The starting design is a nanobody that sits against a mostly helical surface of the GrdX protein from Bacillota, touching it with all three CDR loops.

Target: MKNILITNNKYVYEKYKDEFEIVYDEKFTYLDVLEYVRNKVHNGHELLTHPLSGSVKPNETPIKSVIISEKKEVLDFNSLKIIEDSISTFKKFRTIKPTPDWPESILDDFMVIDLSLIQNAIDRII

Starting design: QLQLQESGPGLVKPSETLSLTCTVSGGSITEHVGIWGWIRQPPGKGLEWIGHITHRRRTRYNPSLENRVTISVDTSKNQFSLKLSSVTAADTAVYYCARGLIFFGGGILVAVGYRGQGTLVTVSS

Computed backbone of the complex, before any changes:
Amino acid sequence: MKNILITNNKYVYEKYKDEFEIVYDEKFTYLDVLEYVRNKVHNGHELLTHPLSGSVKPNETPIKSVIISEKKEVLDFNSLKIIEDSISTFKKFRTIKPTPDWPESILDDFMVIDLSLIQNAIDRII
Amino acid sequence: QLQLQESGPGLVKPSETLSLTCTVSGGSITEHVGIWGWIRQPPGKGLEWIGHITHRRRTRYNPSLENRVTISVDTSKNQFSLKLSSVTAADTAVYYCARGLIFFGGGILVAVGYRGQGTLVTVSS
């Protein structure tokens, strides 16, 4: 049984597609990823990773990966609070400064960092 | 787990090339995905990003230094290197190798916590 990884990052998809149930769409925005995760949390899945990175401002990067539990249970209020606060925070940052239209080299940097962060988080879960 | 260690000459003559190597231990550069980079701290000043290279060999350099900087990876030795050409006294600094730094707009956007102990390089006649 496999936990669920929601991502718009092709490097995360390529590395982890055999270890997780993947939800991958390269056209997803950061907010699309968070909203997908929120839907799953409302249906009883728990967050296993944080929807915001402490080391990357959410309005600066278009790239995000999140892992949630495979099993569905009663609504986890901690996960709900975290995802709702994360979406609110994301929208606040977007209002102050929209995500820049980054050149490919910087997008690649963000994809590598997101992969690095999710790799570290996976090591702690498993 | 991962450890980064700088090596190279501590004294470089003006106009020559500063050359440093970072040896990565406790993990592989190819298996531990990341952004592998160099920063420096001139005496009495803050940290300055020099540049980085990814495991896919894409480089990005500080625009103020980019015409003098080369960063490369030797995966067989699990090392990455810095060359800074045409040095002057202004290049005297403590140089650190690091993993997981992204610079935009004059600041560090991302800092994932692996850095070497640093090595002082003095540029002097």
């Amino acid at each position: 049984m496999k936990n669920i990884l929601i991502t718009n990052n092709k490097y995360v998809y390529e590395k982890y597609k055999d270890e997780f149930e993947i939800v991958y769409d390269e056209k997803f925005t950061y907010l699309d990823v968070l909203e997908y995760v929120r839907n799953k949390v409302h249906n009883g899945h728990e967050l296993l990773t944080h929807p915001l990175s402490g080391s990357v401002k959410p309005n600066e990067t278009p790239i995000k990966s999140v892992i949630i539990s495979e099993k569905k249970e009663v609504l986890d209020f901690n996960s709900l609070k975290i995802i709702e606060d994360s979406i609110s925070t994301f929208k606040k940052f977007r209002t102050i400064k929209p995500t820049p239209d980054w050149p490919e080299s910087i997008l690649d940097d963000f994809m590598v960092i997101d992969l690095s962060l999710i790799q570290n988080a996976i090591d702690r879960i498993i | 787990q991962l450890q980064l260690q700088e090596s190279g000459p501590g004294l470089v003559k003006p106009s020559e090339t500063l050359s440093l190597t970072c040896t990565v231990s406790g993990g592989s550069i190819t298996e531990h995905v990341g952004i592998w980079g160099w920063i420096r701290q001139p005496p009495g000043k803050g940290l300055e990003w020099i540049g980085h290279i990814t495991h896919r060999r894409r480089t990005r350099y500080n625009p103020s230094l980019e015409n003098r900087v080369t960063i490369s990876v030797d995966t067989s030795k699990n090392q990455f290197s810095l060359k800074l050409s045409s040095v002057t006294a202004a290049d005297t600094a403590v140089y650190y190798c690091a993993r997981g730094l992204i610079f935009f707009g004059g600041g560090i956007l991302v800092a994932v916590g692996y850095r070497g102990q640093g090595t002082l390089v003095t540029v002097s006649s």

Numbering runs sequentially along each chain, not by an antibody scheme. In CDR1, V33 rests on target L115, and I35 on target D109, V112 and I113. In CDR2, R58 and R60 form salt bridges with target D108 and D109. In CDR3, I102 and F104 cover a hydrophobic patch around target F110. All structures and outcomes here are computed, with a model rather than an experiment giving each verdict.

Q: What do the binder replacements T54→H and V110→S do?

A: Predicted affinity is lower, so the start remains the current lead. T54 lies against target V112, and V110 against target S55 and V56. The candidate cannot be placed reliably, but crowding by histidine or the loss of valine's nonpolar surface may be responsible.

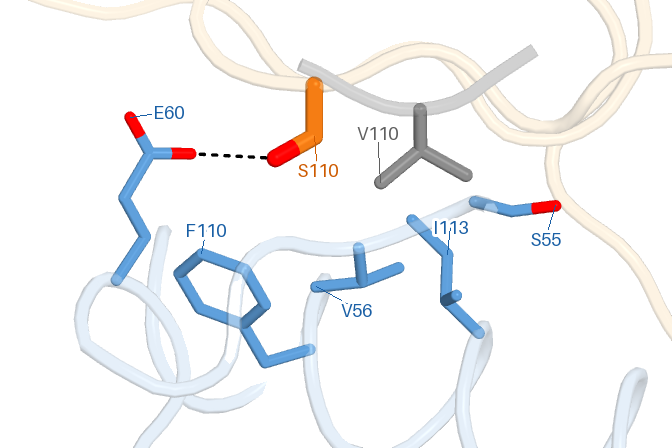
V110→S near target S55 and V56, with the old side chain gray, the new one orange and target residues blue. Only one of the repeated predictions is pictured each time, with dashes for its possible hydrogen bonds; the text goes by what most predictions agree on, which may be fewer bonds.

Q: How does V33→I fare alongside R56→I?

A: It scores far below the start. V33 touches target L115 and R56 touches target Y11, but the candidate has no dependable pose for comparison. The pair enlarges one side chain and removes another's charge, and these effects cannot be separated here.

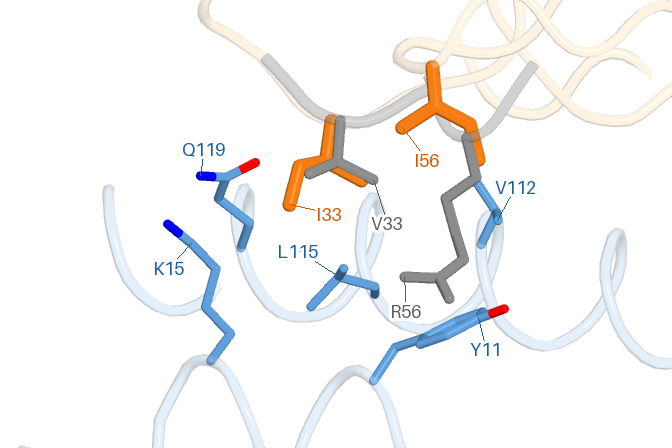
V33→I and R56→I, with target Y11, K15 and L115.

Q: What about I35→L with R99→L?

A: This candidate scores above the start and becomes the current lead. L35 keeps isoleucine's contacts with target D109, V112 and I113, while L99 gives up arginine's faint touch on target S116 and Q119. The backbone of binder V33 gains a hydrogen bond to target S116. Binder L109 takes over from V110 against target V56, and binder H55 leaves target V112. Leucine branches farther from the backbone than isoleucine, which may help CDR1 settle, though either replacement could contribute.

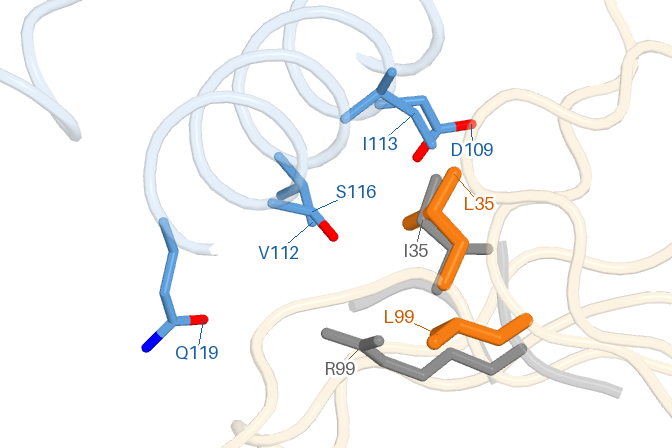
I35→L and R99→L, with target D109, V112, I113 and S116.

Q: On that lead, what follows from G34→L and L109→I?

A: Predicted affinity is much lower. Where glycine only grazes the target, L34 meets target L115 and S116 and makes a backbone hydrogen bond to the latter. However, binder V33 loses its backbone bond to target Q119, and I109 drops leucine's contact with target V56. New contacts can evidently come at the expense of existing ones.

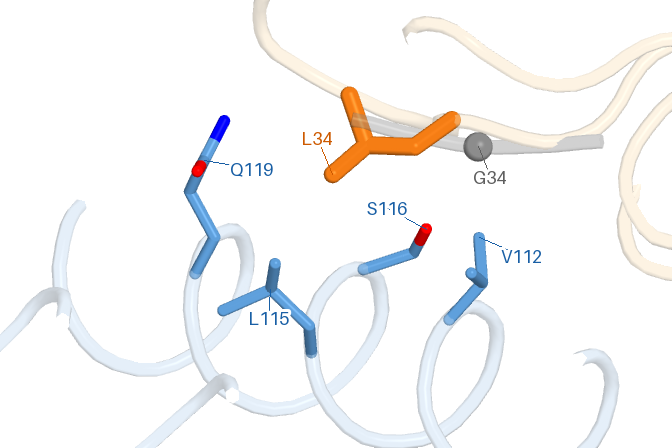
G34→L beside target L115, S116 and Q119.

Q: What if V33→M is paired with G34→K?

A: The candidate scores far below the current lead, and its placement is uncertain. In the lead, the V33 backbone bonds to target S116 and Q119, with G34 next to the same helix. Two long side chains may not fit so close an approach.

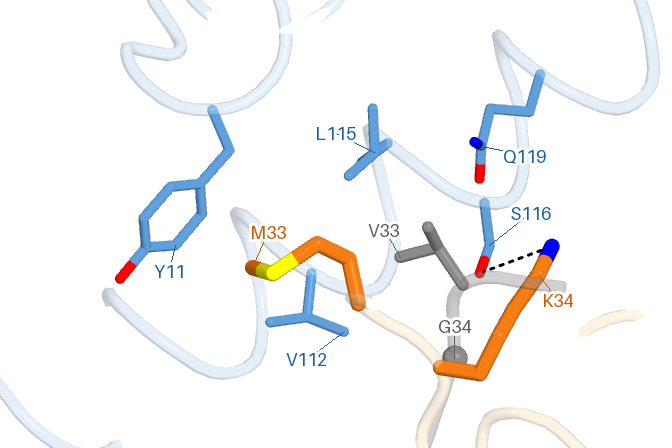
V33→M and G34→K, with target L115, S116 and Q119.

Q: How do G100→A and V112→T in CDR3 compare?

A: They score below the current lead. Alanine, like glycine, only brushes target I113. Binder V112 lightly touches target S116, L117 and N120, whereas threonine holds no lasting contact. A hydroxyl may suit the neighborhood of that leucine less than a methyl does.

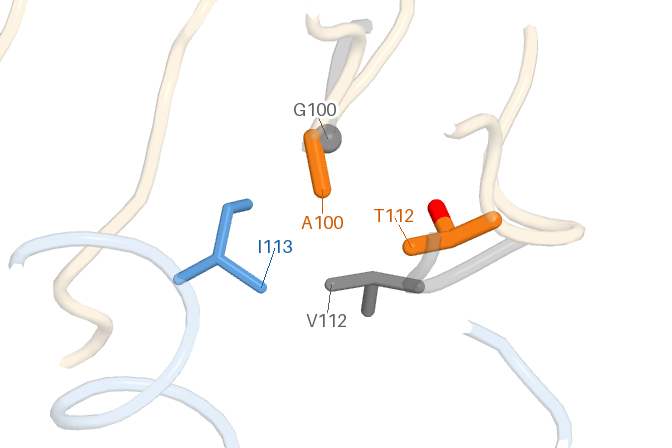
V112→T and G100→A near target I113, with the old binder laid onto the new pose.

Q: What is the effect of I102→A with V110→H?

A: Predicted affinity is about the same, and the current lead stays. Alanine loses isoleucine's contacts with target D109 and F110. H110 only skims target S55 and V56, without valine's backbone bond to S55, and binder F104 leaves target W102. The contacts do not explain why these losses cost so little.

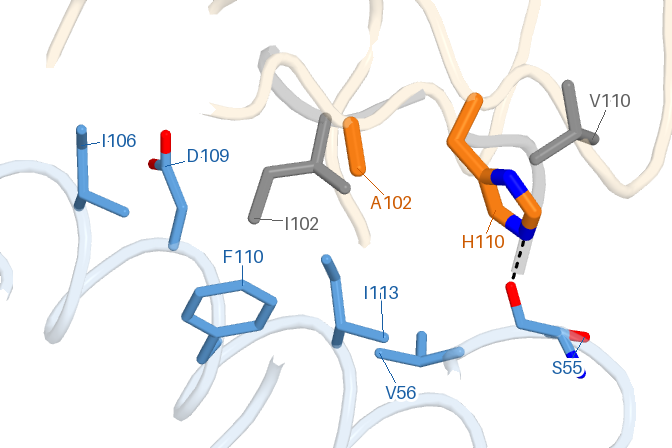
I102→A and V110→H, with target S55, V56, D109 and F110.

Q: Where do V33→N and R60→V leave the design?

A: It scores far below the current lead, with no trustworthy pose. Asparagine puts a polar group where V33 meets target L115. Valine cannot reproduce the salt bridge from R60 to target D109 and may not reach target S105. Either change could be costly.

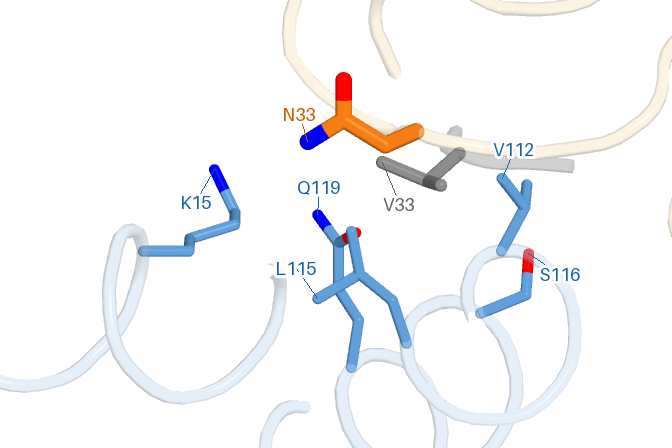
V33→N beside target L115, S116 and Q119.

Q: And G34→L together with R60→K?

A: Predicted affinity is far lower, and the model cannot settle on a pose. Lysine keeps the charge that R60 offers target D109, but lacks arginine's broad hydrogen-bonding group. G34, which lies near target V112 and S116, has now been enlarged in three poorly scoring candidates. That suggests glycine matters, although none changes it alone.

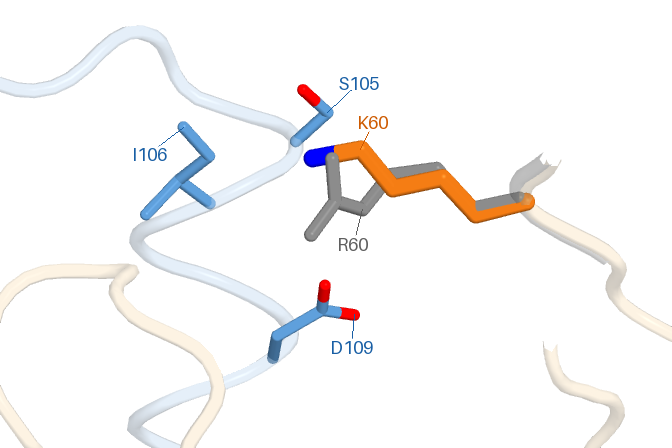
R60→K near target S105, I106 and D109, with the variant laid onto the earlier design's pose.

Q: What comes of H55→F and F104→Y?

A: Predicted affinity is higher, and both are carried forward. H55 has no stable contact, whereas the more hydrophobic F55 lies on target V112 and L115. Y104 stays against target W102 and I106, loses target F110 and gains a hydrogen bond to target E60, presumably through its hydroxyl. Binder R56 also gains contact with target Y11 and a salt bridge to target E14. Both new rings seem to match their surroundings, so neither takes sole credit.

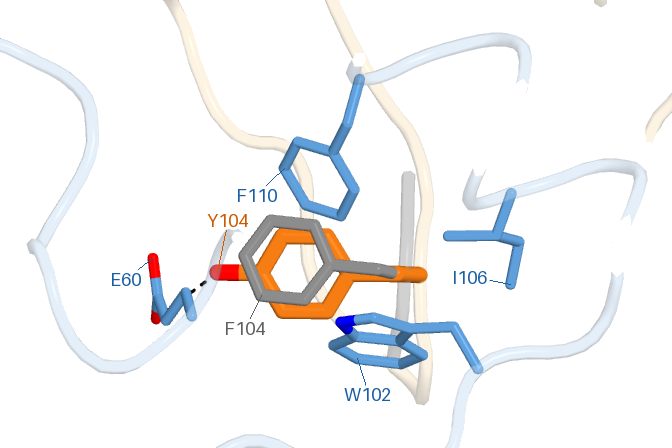
F104→Y among target E60, W102, I106 and F110.

Q: How does the design respond to G100→M and A111→N?

A: It scores far below the current lead, and the binder shifts on the target. A111 touches target I113 and makes a backbone bond to target S55, while G100 just reaches target I113. Neither new residue holds a contact, and binder I102 comes away from target D109, F110 and I113. The larger side chains probably unseat CDR3.

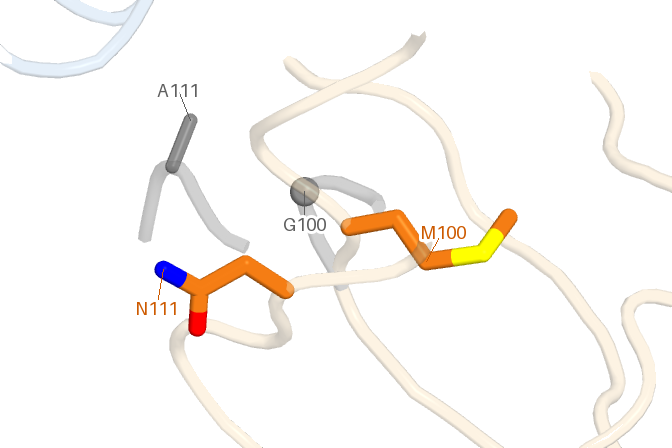
A111→N and G100→M, with the old binder laid onto the new pose and no target residue close enough to draw.

Q: What happens in CDR2 with H52→Y and R58→N?

A: Predicted affinity is much lower. Tyrosine preserves histidine's hydrogen bond to target D109 and also leans on that residue, and binder Y104 picks up target P103. But the short, neutral N58 loses arginine's salt bridges to target D108 and D109, and binder R56 loses its bridge to target E14. Lost charge pairing is the likeliest explanation.

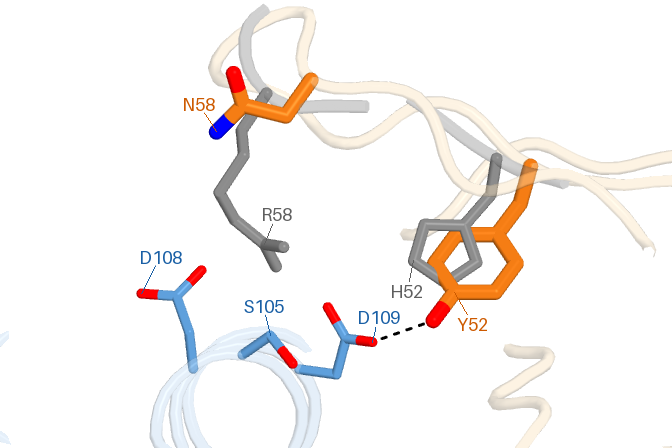
R58→N and H52→Y, with target S105, D108 and D109.

Q: What does combining L35→F and F55→L give?

A: The result scores far below the current lead and has no reliable pose. L35 fits against target D109, V112 and I113, where a ring may be too bulky. Leucine at 55 may also cover target V112 and L115 less fully than phenylalanine does.

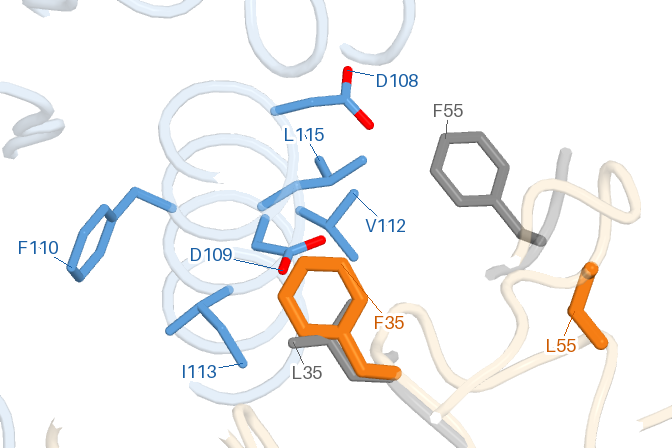
L35→F and F55→L near target D109, V112, I113 and L115, with the variant laid onto the earlier design's pose.

Q: How about V33→W with G100→Y?

A: Predicted affinity is far lower. Large aromatics replace the valine on target L115 and the glycine beside target I113. Crowding is plausible, but the candidate's pose is too uncertain to show it.

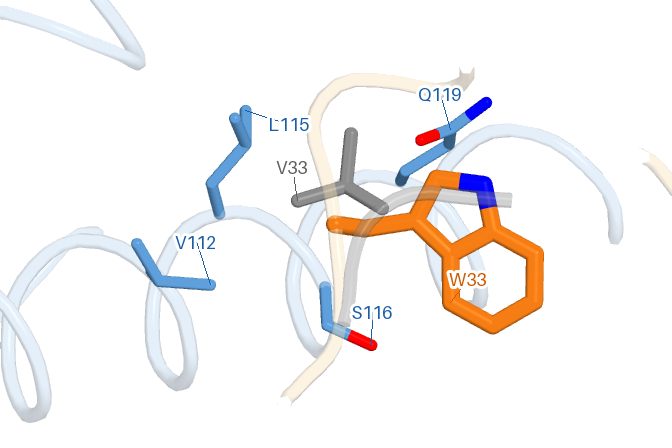
V33→W beside target V112, L115, S116 and Q119.

Q: What changes with H32→V and L99→R?

A: The candidate scores above the current lead and takes its place. The restored R99 lightly touches target S116 and Q119, where leucine has no lasting contact. V32 keeps histidine's slight contact with target Q119 but not N120, and binder V33 loses its backbone bond to target S116. These contacts do not readily explain the gain.

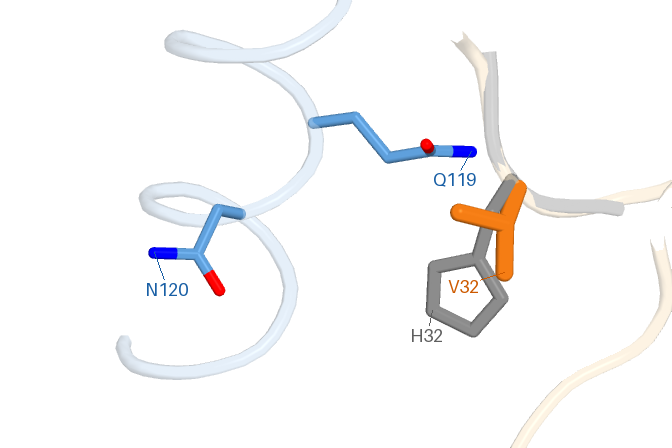
H32→V near target Q119 and N120.

Q: How does V33→I fare alongside L109→Y?

A: Predicted affinity is higher, and both replacements are kept. I33 retains valine's contacts with target L115, S116 and Q119 and regains the backbone bond to S116. Binder R99 now hydrogen-bonds to target S116 and N120. Y109 trades leucine's packing against target W102 and F110 for a light touch on target S55 and E60. Binder Y104 leaves target I106 and replaces V110 against target V56, while binder R56 loses its bridge to target E14. A snugger fit along the helix may explain the gain. V33→I scores poorly in the earlier pairing, which points to R56→I or the different background as the problem there.

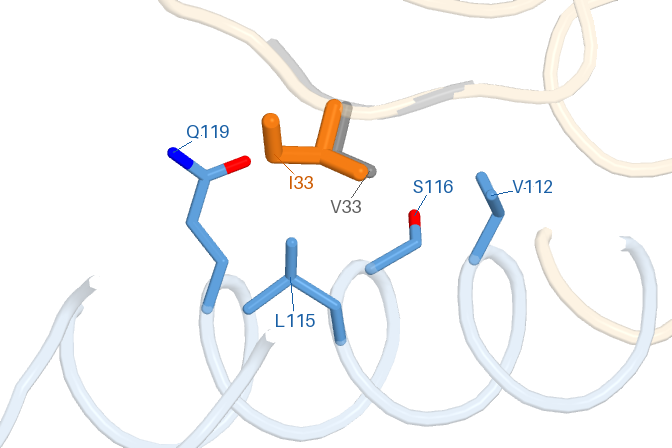
V33→I beside target L115, S116 and Q119.

This last candidate is the best overall, with predicted affinity far higher than the start's. It carries H32→V, V33→I, I35→L, H55→F, F104→Y and L109→Y, and its interface is modelled with confidence.

Final design: QLQLQESGPGLVKPSETLSLTCTVSGGSITEVIGLWGWIRQPPGKGLEWIGHITFRRRTRYNPSLENRVTISVDTSKNQFSLKLSSVTAADTAVYYCARGLIFYGGGIYVAVGYRGQGTLVTVSS

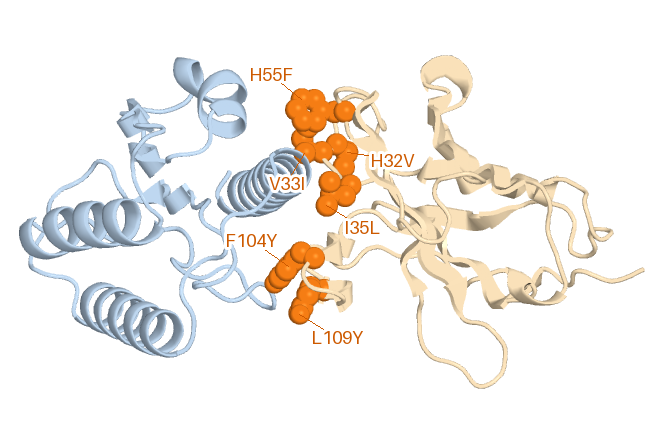
The whole final complex, with the target pale blue, the binder pale orange and side chains that differ from the start as orange spheres.

Against GrdX, the predictions favor a binder that covers the helix at target V112, I113 and L115 with well-sized hydrophobic side chains: isoleucine or valine at 33, leucine at 35 and phenylalanine at 55. They also favor polar partners around that patch. Binder R58 and R60 pair with the acidic patch of target D108 and D109, supported by H52, while the CDR1 backbone and R99 supply hydrogen bonds across target S116, Q119 and N120. Tyrosine at 104 offers both a ring for target W102 and F110 and a hydroxyl for target E60. Binder positions 102 and 110 appear more forgiving.

The predictions disfavor large side chains at binder G34, G100 and A111, a polar or much larger residue at 33, a ring at 35, and loss of the arginines at 58 and 60. Because every candidate pairs two replacements, these single-position preferences remain inferences.